# Nanobody mutations against a Nocardioides HEAT repeat protein

The target was the HEAT repeat domain-containing protein from Nocardioides sp. KC13, possibly a single domain of it: MIATATELLGLLADESPESVRRIRHDTAPAEVWLEVLQRAPEHADTVALNKALPLTVLRVLAKSEDSRVRFAVVQKKRLSSDLLTQLATDPDEGIRLAVAEHRNTAQSTLRTLATDSWDRVRDAAERRLEDKSGS

The starting nanobody, numbered sequentially along its chain, was: QVQLVESGGGLVQAGGSLRLSCAASGITIGFYDMGWYRQAPGKERELVAGILPMSSLKYYADSVKGRFTISRDNAKNTVYLQMNSLKPEDTAVYYCAATRTLDDDLDYWGQGTQVTVSS

Here is the predicted structure of the unmutated complex.
């Protein structure tokens, strides 16, 4: 567990394999992540790679101007359906494709993606709607 | 068919420099943990340096920190290792590796390039 922003900044500066493992896997309070994002916004792409980020932190990262950060968010397996619905309108087509393929995407969101401008997104959404309609 | 092709190895005197390159095909390196590993005769393969996917964060073994720099050029799909202040103990075969941390344990390895540092 990472307890403070100072500790996390120290791990980010340490540049060791052990510090990187902790950055990727340790839990931390939401305020620790959010403080680091304010003090060191250049690390947002690394913070987004942590596997235990709280939903409040994911919501902030989902609004990043850096599509790499938003793409890391959409890859989280336990993303909420409302955040997926938000990401379904992302300007980056790769992010919209990831939403169409995500297990937690709501059926109504898939219907919207089935009308997407990019055929890869439409096809992915249609496959998911066909799988779900068997219920 | 993922390929990682290392180049830039060779013989160099202690204190010298080399730059290793790892050209990748069949993957987009920005989505992988890219790393350099080395294996000296009679020793286990060890991590030298790594760079995180979609990130500028780099990490190094203690033995090379301050002397080696890993970098990535996404446009050329290539990872580099700049090796400065080389020592005889840096003599090893150097391997490029790609691990996809988002999808678990898929590892890709290059064939290796020999680096020999003479005293």
């Amino acid at each position: 567990m990472i307890a403070t922003a100072t500790e996390l900044l120290g791990l980010l500066a340490d540049e060791s394999p052990e510090s990187v493992r902790r950055i990727r896997h340790d839990t931390a309070p939401a305020e620790v992540w959010l403080e680091v994002l304010q003090r060191a916004p250049e690390h947002a792409d690394t913070v987004a790679l942590n596997k235990a980020l709280p939903l409040t932190v994911l919501r902030v990262l989902a609004k990043s101007e850096d599509s790499r950060v938003r793409f890391a968010v959409v890859q989280k397996k336990r993303l909420s359906s409302d955040l997926l619905t938000q990401l379904a309108t992302d300007p980056d087509e790769g992010i919209r494709l990831a939403v169409a393929e995500h297990r937690n995407t709501a059926q109504s969101t898939l219907r919207t993606l089935a009308t997407d401008s990019w055929d890869r997104v439409r096809d992915a959404a249609e496959r998911r709607l066909e799988d779900k309609s068997g219920s | 068919q993922v390929q990682l092709v290392e180049s830039g190895g060779g013989l160099v005197q202690a204190g010298g420099s080399l730059r290793l390159s790892c050209a990748a095909s069949g993957i987009t390196i920005g989505f992988y943990d890219m790393g350099w590993y080395r294996q000296a005769p009679g020793k286990e393969r060890e991590l030298v340096a790594g760079i995180l996917p979609m990130s500028s964060l780099k990490y190094y073994a203690d033995s090379v920190k301050g002397r080696f720099t890993i970098s990535r050029d996404n446009a050329k799909n290539t990872v580099y290792l700049q090796m400065n202040s080389l020592k005889p103990e840096d003599t090893a075969v150097y391997y490029c590796a790609a691990t996809r941390t988002l999808d678990d344990d898929l590892d890709y390895w290059g064939q290796g390039t020999q680096v020999t540092v003479s005293s």

Every structure and binding outcome here came from computation, not experiment.

## CDR2 and the target's helices

The first candidate had leucine in place of Met54 in CDR2 and lysine in place of Leu102 in CDR3. With these, the binder ended up with better predicted binding, and both were kept. Leu54 lay against the target's Phe71 and Ala72, as methionine had, while position 102 still only grazed Gln75. The less flexible leucine may have suited that hydrophobic patch, but the contacts didn't explain the gain or assign it to either mutation.

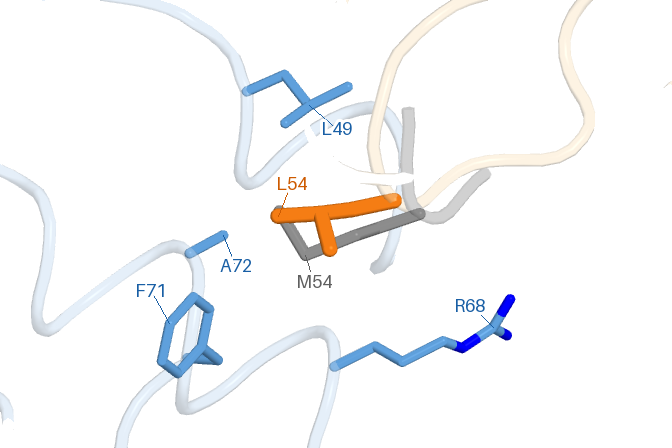
Leucine in place of Met54 near the target's Leu49, Arg68, Phe71 and Ala72, with the old side chain gray, the new one orange and target residues blue. Throughout, dashed lines are the polar contacts of just the one model drawn; the discussion ignores those that don't recur across predictions.

Next came isoleucine in place of Pro53 and proline in place of Tyr59, both in CDR2. The model pointed to severely impaired binding, with no reliable pose. Pro53 had only brushed the target's Arg24 and Leu49, whereas Tyr59 had covered Glu15, Ser16, Pro17 and Val20. Losing that ring could have hurt, as could reshaping the backbone by removing one proline and adding another.

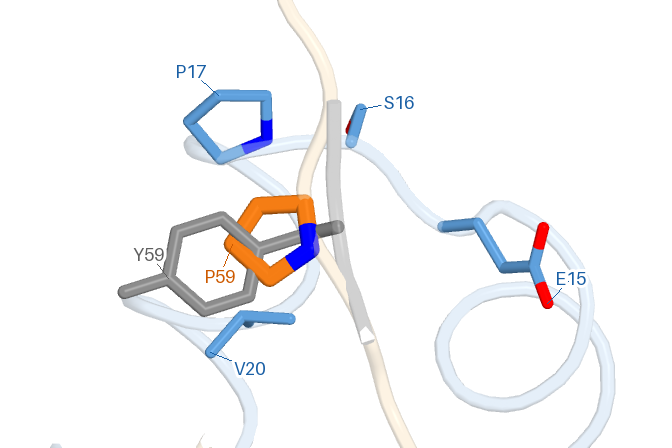
Proline in place of Tyr59, overlaid on the earlier pose beside the target's Glu15, Ser16, Pro17 and Val20.

For threonine in place of Ser55, also in CDR2, the computed call was far worse. Serine had rested on the target's Asp45 and hydrogen-bonded to Thr46. Threonine bonded to both and reached Leu49 too, so lost contacts weren't the explanation. Its extra methyl group possibly crowded a tight site.

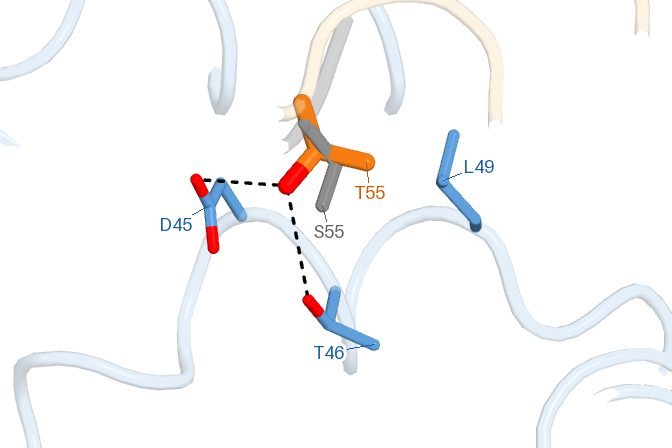
Threonine in place of Ser55, with the target's Asp45, Thr46 and Leu49.

The binder with asparagine in place of Tyr59 was expected to bind far less avidly than the best design so far. No dependable pose emerged. This lone mutation suggested that a short polar amide couldn't replace the aromatic ring over the target's Pro17 and Val20.

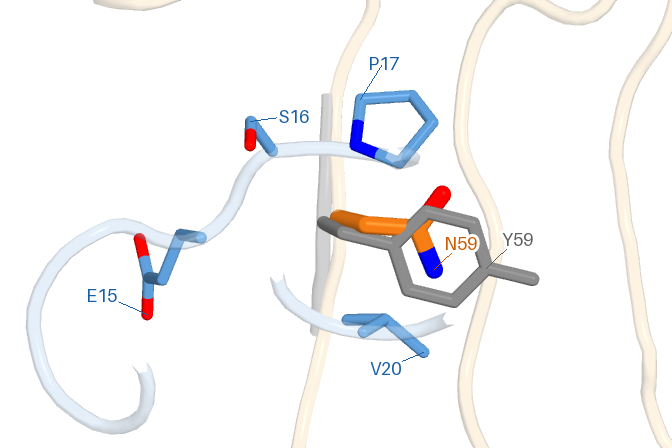
Asparagine in place of Tyr59, with the target's Glu15, Ser16, Pro17 and Val20.

## CDR2 and the target's Leu12 to Val20 stretch

As for lysine in place of Leu57, predicted binding ended up far better, and this became the best design so far. Leucine had leaned on the target's Thr46. Lysine kept that contact, added Val20 and hydrogen-bonded to the backbone of Leu12 and Asp14, where a helix gives way to a loop. Its carbon chain could still pack while its charged tip probably satisfied exposed carbonyls, something leucine cannot do. Nearby, the binder's Ser56 gained hydrogen bonds to Asp45 and Tyr60 settled against Glu15, although Tyr59 left Glu15 and Ser16.

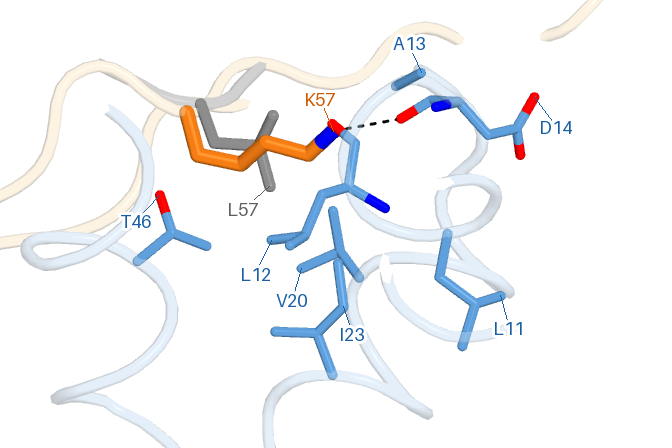
Lysine in place of Leu57, with target residues including Leu12, Asp14, Val20 and Thr46.

## The CDRs around the target's Arg24, Asp45 and Leu49

Another candidate combined isoleucine in place of Leu54, valine in place of Ser55 and serine in place of Lys102. The model indicated badly weakened binding. Ile54 traded the target's Phe71 for Arg68, and Val55, lacking a hydroxyl, lost the bond to Thr46 while touching Leu49. Ser102 reached Lys77, where lysine had held no stable contact. The binder's Ser56 also let go of Asp45, and Lys57 of Val20, so adjacent beta-branched residues may have displaced the loop.

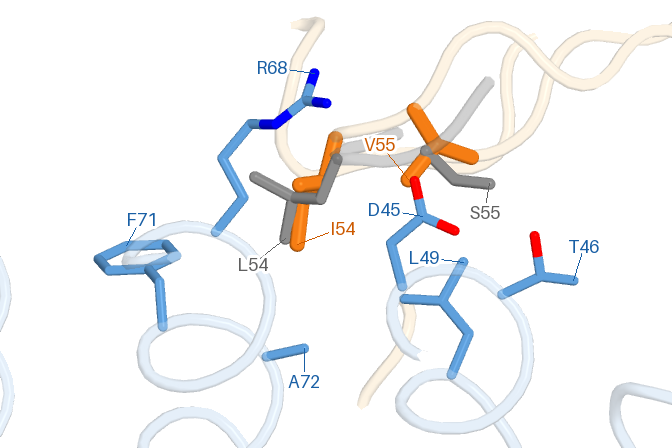
Isoleucine in place of Leu54 and valine in place of Ser55, with target residues including Asp45, Thr46, Arg68 and Phe71.

For glutamate in place of Asp33 in CDR1, isoleucine in place of Tyr59 and tyrosine in place of Thr101 in CDR3, the prediction was much worse. Glu33 kept the salt bridge to the target's Arg24, and Ile59 touched Glu15 through Pro17 plus Val20. Position 101 exchanged Lys51 for Leu49, Gln75 and a backbone hydrogen bond with Arg24. However, the binder's Leu52 lost Arg24, Lys57 lost Val20 and Lys65 lost its salt bridge to Asp14. The new contacts seemingly came at the expense of the existing fit, though no single mutation could be blamed.

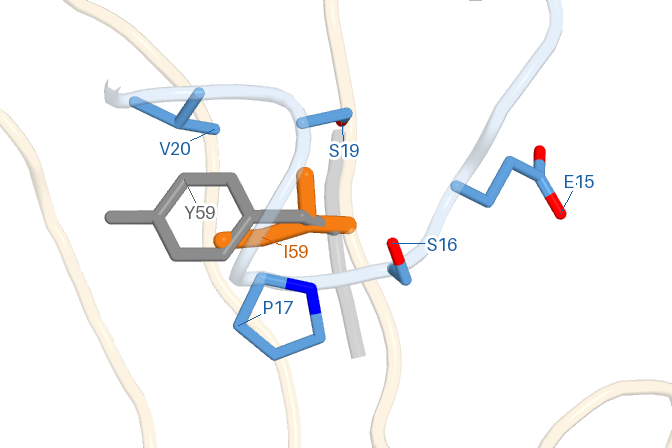
Isoleucine in place of Tyr59, with the target's Glu15, Ser16, Pro17, Ser19 and Val20.

With isoleucine in place of Gly30 in CDR1, threonine in place of Ser55 and aspartate in place of Lys102, the binder was expected to bind less avidly than the best design so far. Position 30 still had no lasting contact, while Asp102 met the target's Lys77 and the backbone of the binder's Leu54 bonded to Arg68. Thr55 touched Leu49 but lost the Thr46 bond. The links from the binder's Ser56 to Asp45 and from Lys57 to Thr46 went too, consistent with threonine disturbing the loop.

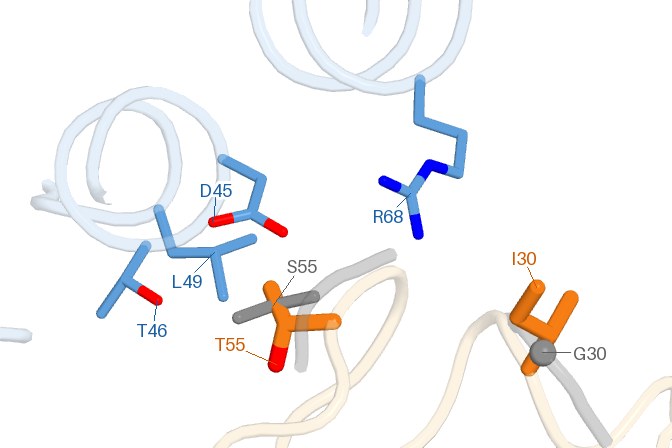
Threonine in place of Ser55 and isoleucine in place of Gly30, with the target's Asp45, Thr46, Leu49 and Arg68.

Given valine in place of Leu52 in CDR2 and glutamine in place of Lys102, the binder ended up with much poorer modelled binding. Leucine had spanned the target's Val20, Arg24 and Leu49, but valine reached only Leu49 and probably left a gap. Gln102 skimmed Lys51 and Lys76. The binder's Thr101 gained a backbone bond with Lys51, while Lys65 lost its salt bridge to Asp14.

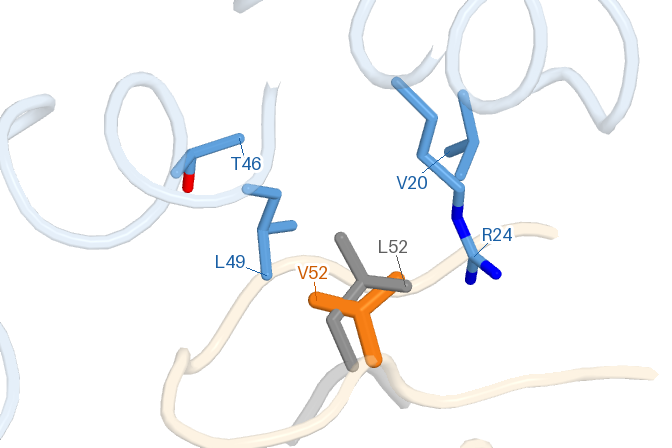
Valine in place of Leu52, with the target's Val20, Arg24, Thr46 and Leu49.

Serine in place of Asp33 came paired with lysine in place of Ser55. The model returned greatly impaired binding and no trustworthy pose. Serine removed the charge that had paired with the target's Arg24, and lysine put a long chain where a small hydroxyl had met Thr46. Either could have been enough.

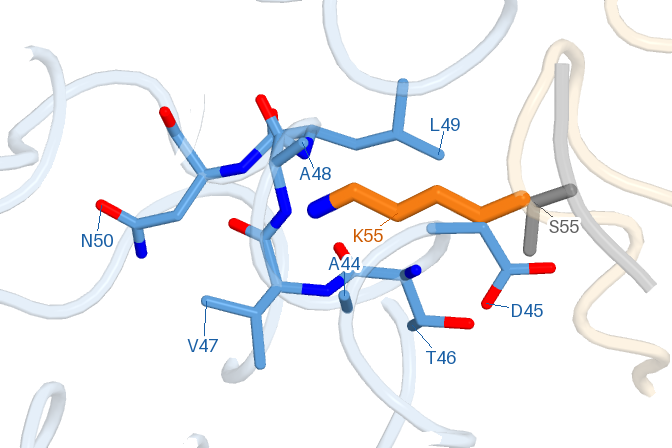
Lysine in place of Ser55, overlaid on the earlier pose beside the target's Ala44 through Asn50.

## CDR2 positions 53 to 59 and the flanking loops

For tryptophan in place of Pro53, histidine in place of Lys58 and leucine in place of Tyr59, the computed verdict was far worse. The complex couldn't be placed with confidence. Pro53 and Lys58 had made only glancing contacts, the latter with the target's Glu15. Leucine may have covered Pro17 and Val20 less well than tyrosine, or the bulky tryptophan may have distorted the loop.

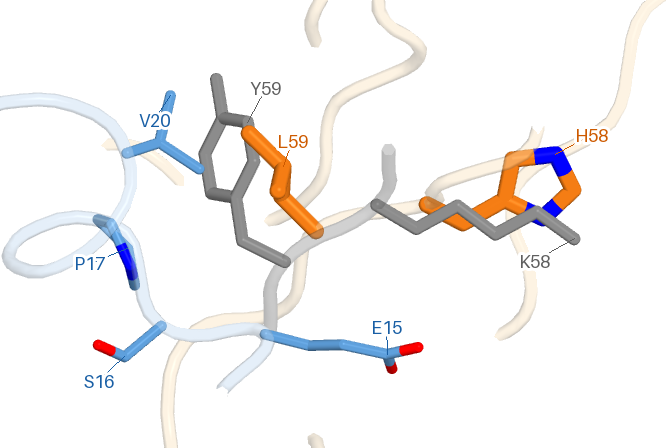
Leucine in place of Tyr59 and histidine in place of Lys58, with the target's Glu15, Ser16, Pro17 and Val20.

A binder with asparagine in place of Ser55 and lysine in place of Tyr59 was predicted to bind much less avidly than the best design so far. It too lacked a convincing pose. Asparagine was probably too large beside the target's Asp45 and Thr46, and lysine offered no flat face to Pro17 and Val20.

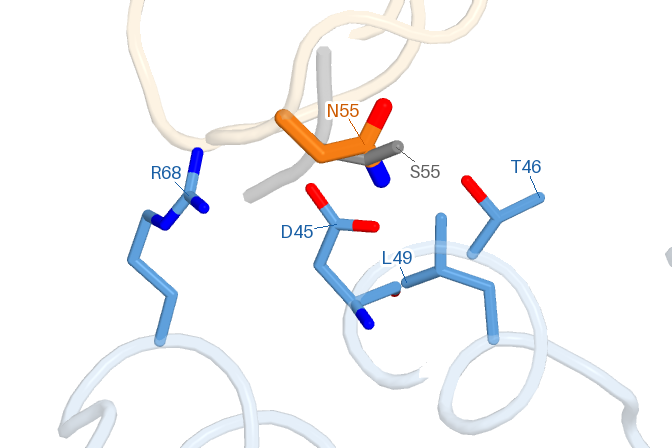
Asparagine in place of Ser55, overlaid on the earlier pose beside the target's Asp45, Thr46, Leu49 and Arg68.

As for threonine in place of Ser55 with serine in place of Asp103 in CDR3, predicted binding ended up far weaker. Thr55 again touched the target's Leu49 without bonding to Thr46, and the binder's Ser56 and Lys57 lost Asp45 and Val20, respectively. Ser103 gave up a salt bridge to Lys77, while Thr101 gained a backbone bond with Lys51. Since threonine alone had already fared badly, the salt bridge's worth stayed unclear.

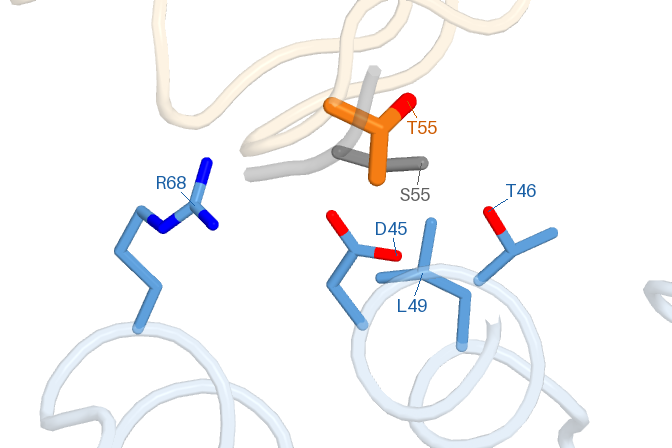
Threonine in place of Ser55, with the target's Asp45, Thr46, Leu49 and Arg68.

Another candidate took leucine in place of Gly30, threonine in place of Lys58 and phenylalanine in place of Leu106 in CDR3. The model showed improved binding, and all three were carried forward. Positions 30 and 106 stayed without stable target contacts, and position 58 still just brushed Glu15. The binder's Leu54 added packing on Arg68, but its framework Arg72 came near that same positive charge, and Lys65 lost its salt bridge to Asp14. The contacts gave no clear explanation, and the benefit may have come indirectly through loop shape.

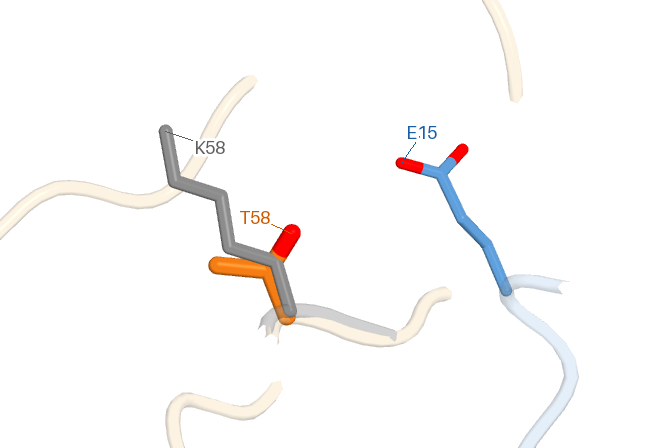
Threonine in place of Lys58, with the target's Glu15.

For isoleucine in place of Leu54 and alanine in place of Ser55, the predicted call was much worse. Ile54 kept the target's Arg68, Phe71 and Ala72, while Ala55 stayed on Asp45 but couldn't bond to Thr46. The binder's Thr101 gained a backbone bond with Lys51 and Arg72 moved away from Arg68, yet that didn't compensate. The missing hydroxyl was a plausible cause, although isoleucine's shape could also have mattered.

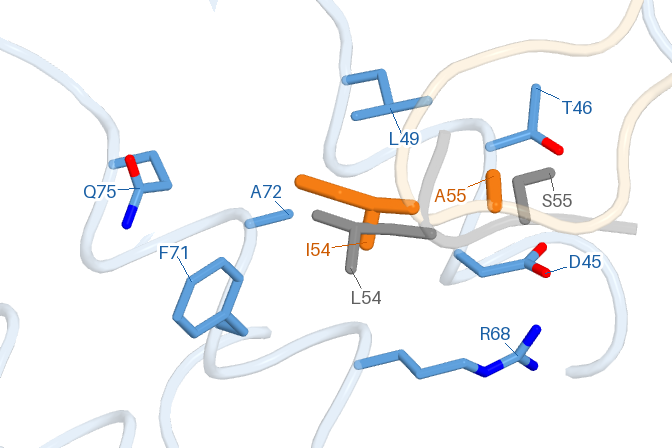
Isoleucine in place of Leu54 and alanine in place of Ser55, with target residues including Asp45, Thr46, Arg68, Phe71 and Ala72.

## The whole interface

The best design overall carried the new Leu30, Leu54, Lys57, Thr58, Lys102 and Phe106, and had a confident interface with far better predicted binding than the start: QVQLVESGGGLVQAGGSLRLSCAASGITILFYDMGWYRQAPGKERELVAGILPLSSKTYYADSVKGRFTISRDNAKNTVYLQMNSLKPEDTAVYYCAATRTKDDDFDYWGQGTQVTVSS

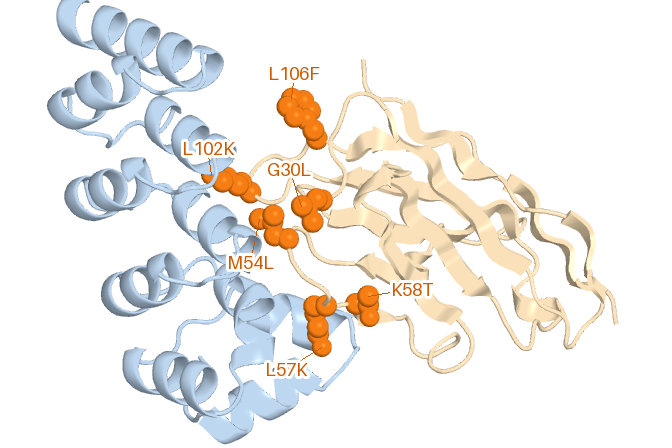
The final complex, with the target pale blue, the binder pale orange and side chains that differ from the start as orange spheres.

The predictions favored an interface carried mainly by CDR2. The clearest gain was lysine at binder position 57, reaching the backbone of the target's Leu12 and Asp14. Position 55 wanted serine, apparently for both its small size and its hydroxyl toward Thr46, and position 59 wanted tyrosine over Pro17 and Val20. The better designs also had leucine at 52 across Val20, Arg24 and Leu49, and leucine at 54 against Phe71 and Ala72.

Around that core, the favored design retained Phe31 on the target's Phe71, Leu47 on Pro17, the Tyr60 backbone bond to Glu15, and aspartates at 33 and 103 facing Arg24 and Lys77, though none was tested alone. The predictions argued against replacing Ser55 or Tyr59 and, less directly, against shortening Leu52, replacing Pro53 or putting isoleucine at 54. Extra contacts elsewhere didn't make up for a disturbed CDR2.